# A nanobody against a pentapeptide repeat protein

The starting design was a 117-residue nanobody modelled against a pentapeptide repeat-containing protein from *Limosilactobacillus mucosae*.

Target sequence: MALTQLTPVENWVEIINDNFSKVDLANLNWHRINGACTTLNGAKLAANDLYYANIGQAKLCLLEISGLQISSLTQGVEYFSVPANYSPSHVVSASLDQFSYTAETSFGGGNSFKVWSSVNFISYGNASMVWIHVDGGL

Starting nanobody: QVQLVESGGGLVQAGDSLRLSCAASGRTAGVFFYGWFRQAPGKERERVASIISATGITDYADSVKGRFTISRDNAKRTLYLQMNTLKPEDTAVYYCAAFRPLRGYYWGQGTQVTVSS

Folding the sequences together gives this model.
Amino acid sequence: MALTQLTPVENWVEIINDNFSKVDLANLNWHRINGACTTLNGAKLAANDLYYANIGQAKLCLLEISGLQISSLTQGVEYFSVPANYSPSHVVSASLDQFSYTAETSFGGGNSFKVWSSVNFISYGNASMVWIHVDGGL
Amino acid sequence: QVQLVESGGGLVQAGDSLRLSCAASGRTAGVFFYGWFRQAPGKERERVASIISATGITDYADSVKGRFTISRDNAKRTLYLQMNTLKPEDTAVYYCAAFRPLRGYYWGQGTQVTVSS
């Protein structure tokens, strides 16, 4: 059975759910890229892994990052990126797990992620993010 | 490693409700989705409901749509299955599961649900 061809659309939740219903996502051919992220603007990452599986011409991606450190944070600046051929085809955001302050990261275009914090630093940050990448898409 | 412990099973009558809980501990980073599976005697284990860890997107087997609801409380690291309008056909051992890409499934010990007619 052919999967629904994925395109850049505003309703990513319905697209993921439709494909989830049609295939056993656990049995996809998963791949791992250890250290897929590039740090920007002086950030450090202790670890990162990008997992992906092909669904038709698209990729279902899971990024796990841990130990993000930014000693002097400028709000909304990009601090890490993924390879362009694995980047989100839609907006993605996530909380960065913290003990004593709030922080988040979001994809705003290109292949890079912006960071925000209630303070002017990130002492360590962890996140897991899921997205769709569409090859040759819009 | 991820450890999963289910609770909340029991004996109920058709039409009743039950709520199952699954406490997750250990390393939960990298879990792509959590799910509830069930296995009736003489049958294969089947997926009942699942939830994608990072997005909260849910999916259900056709046999339970509209009756069962998967949910989670991230602060408590707990997964739930609310089972309404139970039928004798829902009788099974219910398992909590976590899936990590390339590592496979991690399972709890199971909790028995028995629905008498």

Numbering is sequential along each chain, not by an antibody scheme. In CDR1, Phe32 lay in a hydrophobic patch formed by target Leu25, Trp30, Leu60, Leu62 and Val130. CDR2 reached from the target's helical Phe20 and Ser21 to its strand residues Met129 and Val130. In CDR3, Phe99, Pro101 and Leu102 gathered around target Trp30.

All structures and binding effects here are computed estimates rather than measurements. Each mutant was compared with the reference, the best design up to that point.

## L102I

Predicted binding was essentially unchanged by L102I. Isoleucine met the same target residues as leucine (Trp30, His31, Arg32 and Tyr51), suggesting that either branched hydrocarbon fits this surface. The starting design remained the reference.

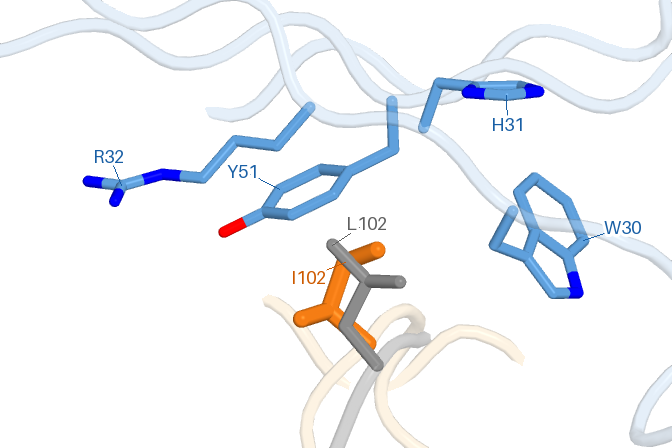
L102I beside target Trp30, His31, Arg32 and Tyr51, with the old side chain gray, the new one orange and target residues blue. Only one of the repeated predictions is pictured each time, with dashes for its possible hydrogen bonds; a bond that most other predictions lack is treated as absent in the text.

## D59V

The predicted effect of D59V was positive, and this mutant became the reference. In CDR2, aspartate had touched target Phe20 and hydrogen-bonded to Ser21, whereas valine lay against Asn17 and Phe20. A nonpolar group probably suits the aromatic ring better than a charge does. Among other shifts, binder Phe33 reached target Phe20 as binder Ile52 left it, and binder Tyr105 gained a hydrogen bond to target Asp24.

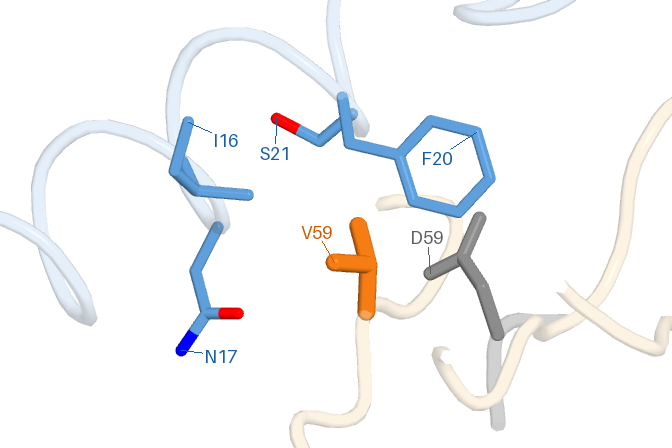
D59V with target Ile16, Asn17, Phe20 and Ser21.

## S53D/F99L

The S53D/F99L mutant was inferior by the score. Asp53 made fuller contact with target Val130 than serine had, while Leu99 kept target Ala26 but exchanged Trp30 for Leu25. Either a charge beside a nonpolar residue or the loss of aromatic packing could be responsible, since neither mutation was tried alone.

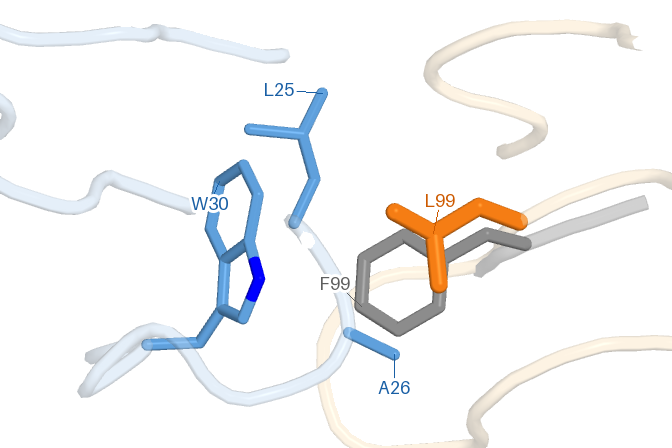
F99L with target Leu25, Ala26 and Trp30.

## Y105F

Y105F sharply reduced predicted binding. Without its hydroxyl, this CDR3 residue still touched target Ala26 but lost both its hydrogen bond and its packing with Asp24. Binder Phe33, Ser50 and Ile57 also lost contacts, so the hydroxyl may have helped to steady the wider pose.

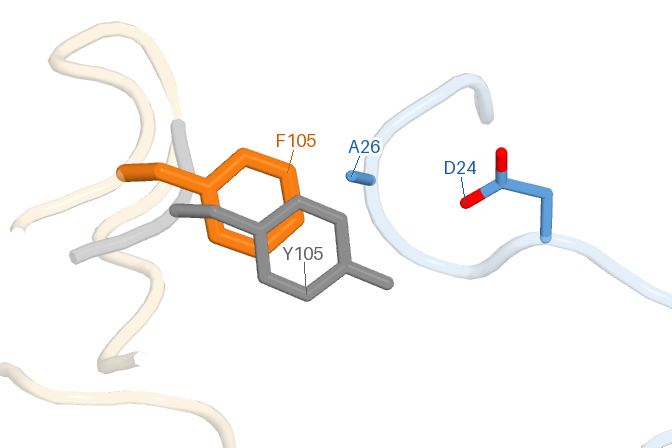
Y105F near target Asp24 and Ala26.

## R100H

R100H was predicted to be severely damaging. Arg100 in CDR3 had formed a salt bridge with target Glu64, which the shorter, mostly neutral histidine would be unlikely to preserve. The mutant could not be placed reliably on the target, so this explanation rests on the old contact alone.

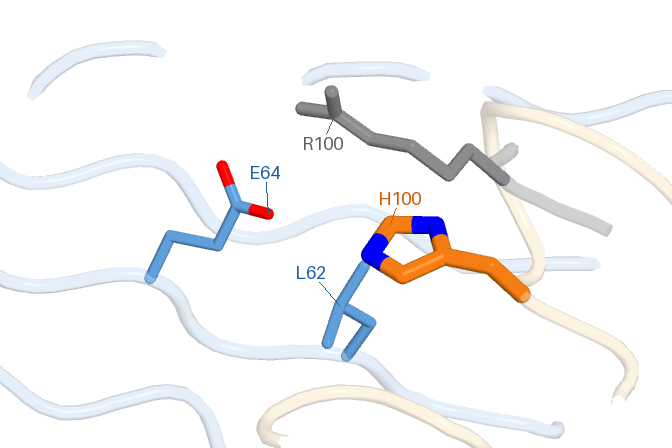
R100H near target Leu62 and Glu64.

## I57F

For I57F, the predicted effect was strongly negative. Isoleucine in CDR2 had touched target Val13, whereas phenylalanine met Asn17, and binder Tyr105 lost its packing against target Asp24. The ring may be too bulky beside the helix, but these modest changes do not explain so large a drop.

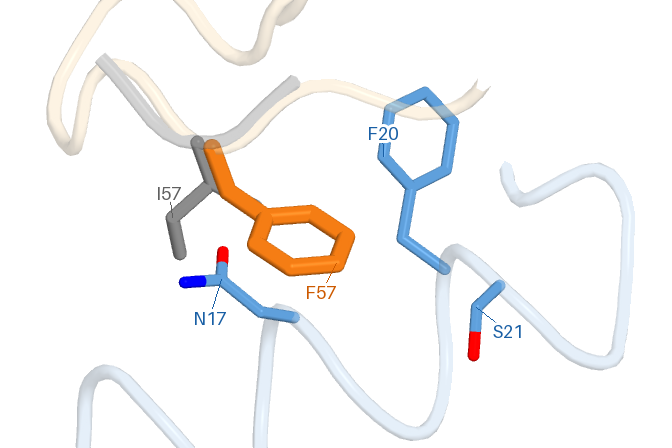
I57F with target Asn17, Phe20 and Ser21, the old binder superimposed on the new pose.

## P101D/L102F

P101D/L102F was far inferior by the score. The original CDR3 pair had covered target Trp30, His31, Arg32, Tyr51 and Leu62, and the mutant had no dependable modelled position. Exchanging proline for aspartate may have loosened the loop and brought charge to a nonpolar surface, or phenylalanine may have crowded the site.

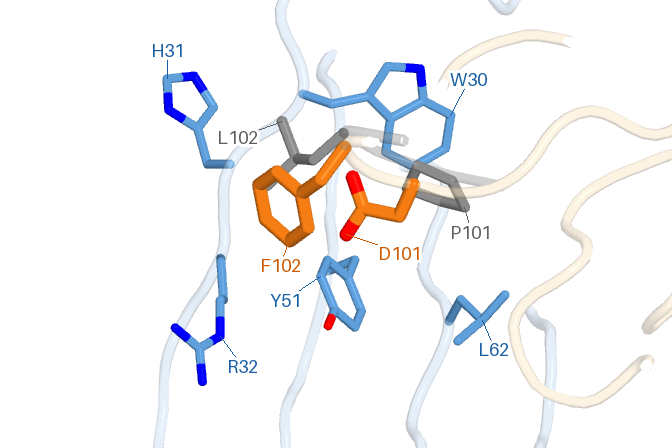
P101D/L102F laid onto the earlier pose, with target Trp30, His31, Arg32, Tyr51 and Leu62.

## F33A/V59D

Predicted binding fell steeply with F33A/V59D. Phe33 had rested on target Phe20 and Leu25, and binder Val59 on target Asn17 and Phe20. No convincing complex emerged once both were replaced, plausibly because too little hydrophobic surface faced the helix. Aspartate at 59 had already scored below valine, so the loss cannot be assigned wholly to F33A.

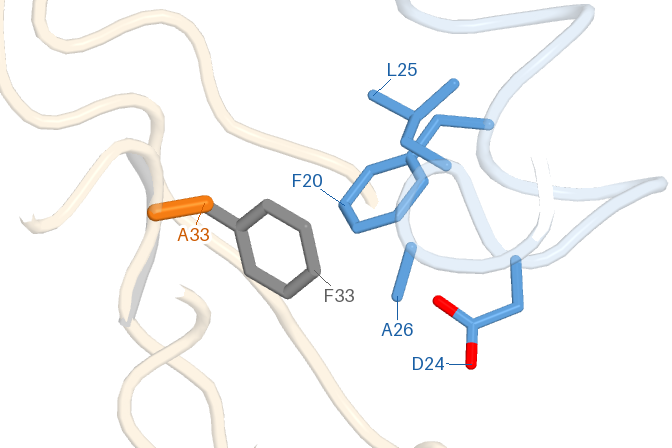
F33A overlaid on the earlier pose, with target Phe20, Asp24, Leu25 and Ala26.

## F99W

F99W had a negative predicted effect. Tryptophan retained the contacts with target Ala26 and Trp30, but binder Phe33 and Ser50 came away from target Phe20, and binder Tyr105 stopped packing against target Asp24. The larger ring may have disturbed the fit elsewhere without finding a new partner.

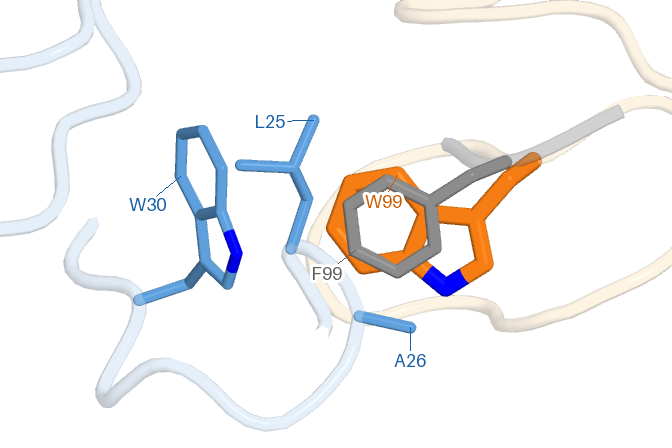
F99W beside target Leu25, Ala26 and Trp30.

## S50D/L102N

Together, S50D/L102N were predicted to be highly damaging. Ser50 had touched target Phe20, and binder Leu102 the patch around target Trp30 and Tyr51. The mutant's placement was uncertain. Both mutations put more polar groups beside aromatic rings, where shedding water could be costly, but their shares cannot be separated.

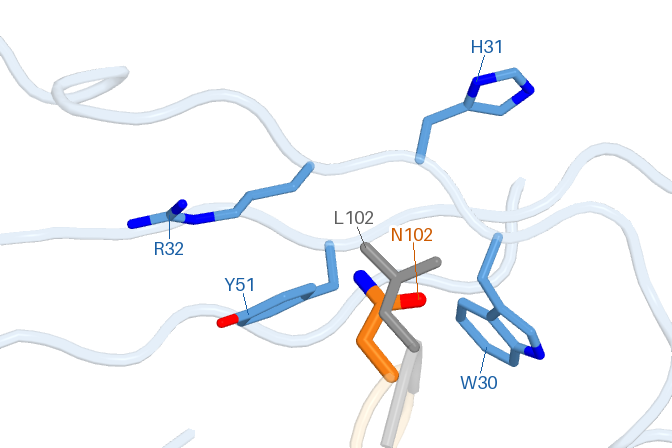
L102N with target Trp30, His31, Arg32 and Tyr51.

## S53T/T55S

With S53T/T55S, predicted binding was reduced. Position 53 only grazed target Val130 with either side chain, while position 55 lost its steady contact with that residue. Removing the methyl group of Thr55 is a plausible cause, although it was not tested separately.

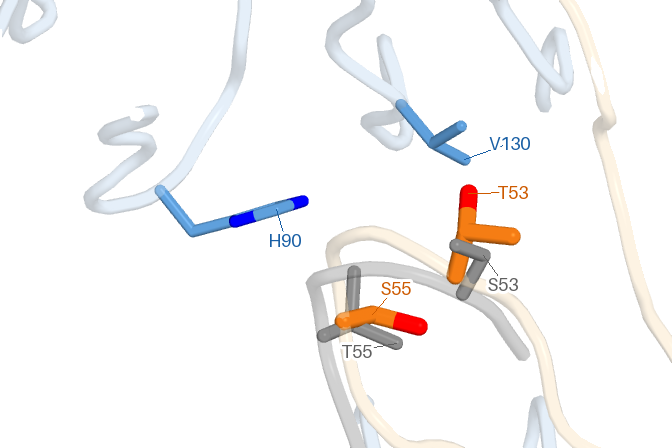
S53T/T55S near target His90 and Val130.

## F99V

By the score, F99V was greatly inferior. Phenylalanine had spanned target Ala26 and Trp30, and the valine mutant gave no trustworthy pose. Considered alongside tryptophan and the double mutant carrying leucine, this suggests that the site favors a ring of phenylalanine's size.

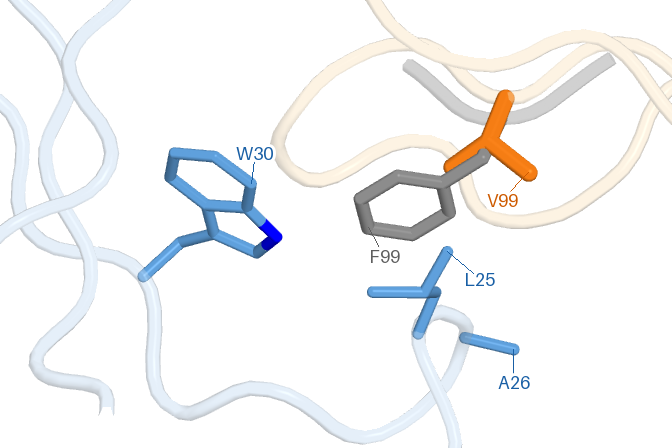
F99V with target Leu25, Ala26 and Trp30.

## L102D

The predicted effect of L102D was strongly negative. Of leucine's target partners, aspartate kept only Tyr51, and its charge sat close to target Glu64. Binder Phe32 also lost target Leu62. Lost packing and charge repulsion probably both contributed, consistent with the tolerance of nonpolar isoleucine here.

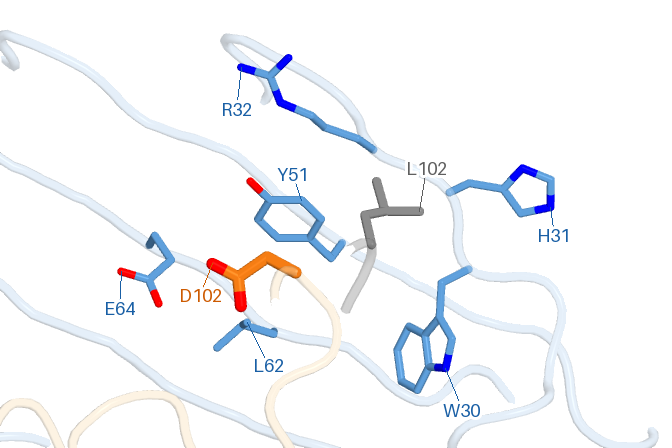
L102D among target Trp30, His31, Arg32, Tyr51, Leu62 and Glu64.

## A54Q

A54Q improved predicted binding and joined D59V in the reference. Alanine had simply touched target Val130, whereas glutamine hydrogen-bonded to the backbone of target Ser128 and Val130. Its length and amide group probably let it satisfy backbone groups that a methyl could not. Binder Ile57 also gained target Ile16, while binder Tyr105 lost packing with target Asp24.

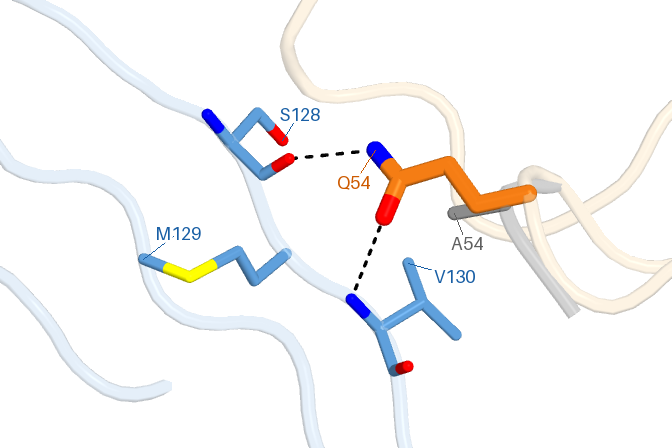
A54Q beside target Ser128, Met129 and Val130.

## F32M/T55V

F32M/T55V was predicted to be advantageous and was carried forward. Met32 kept target Trp30, Leu60, Leu62 and Val130 and added Cys61. Binder Val55 settled against target Val130 and Trp131, where threonine had only brushed Val130. Methionine's flexibility and valine's nonpolar surface could each have helped, but neither was isolated. Binder Tyr105 lost its hydrogen bond to target Asp24, so that bond was apparently dispensable in this setting.

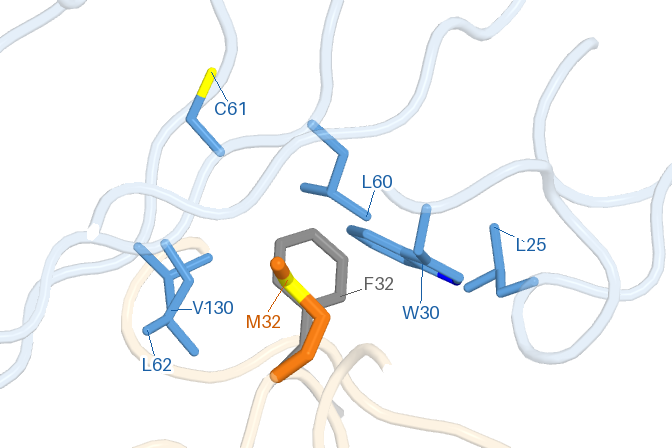
F32M among target Leu25, Trp30, Leu60, Cys61, Leu62 and Val130.

## The final design and what this target favors

The best design was F32M/A54Q/T55V/D59V. It was far superior to the start by the score, and its interface was modelled with confidence.

Final nanobody: QVQLVESGGGLVQAGDSLRLSCAASGRTAGVMFYGWFRQAPGKERERVASIISQVGITVYADSVKGRFTISRDNAKRTLYLQMNTLKPEDTAVYYCAAFRPLRGYYWGQGTQVTVSS

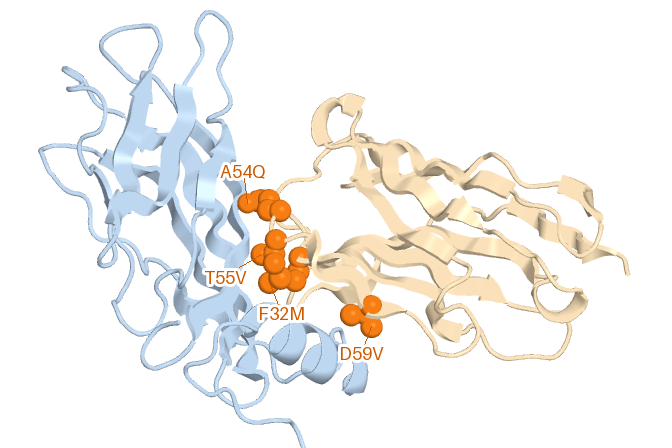
The final complex, with the target pale blue, the binder pale orange and side chains that differ from the start as orange spheres.

The predictions favor a largely hydrophobic binding face with closely matched side chain sizes. Around target Trp30, they favor phenylalanine at binder position 99, proline at 101 and leucine or isoleucine at 102. Near target Phe20 and Leu25, they favor binder Val59, Ile57 and Phe33. Binder Met32 and Val55, favored as a pair, cover the nonpolar strand surface. The evidence for binder Pro101 and Phe33 likewise comes only from double mutants.

Polar groups are favored where they have partners: binder Gln54 with the target backbone at Ser128 and Val130 and, in the reference where they were tested, binder Arg100 with target Glu64 and binder Tyr105 with target Asp24. The predictions argue against aspartate on the hydrophobic patches, especially near target Glu64, against extra bulk at binder positions 57 and 99, and against shrinking the side chains that cover target Trp30 from CDR3.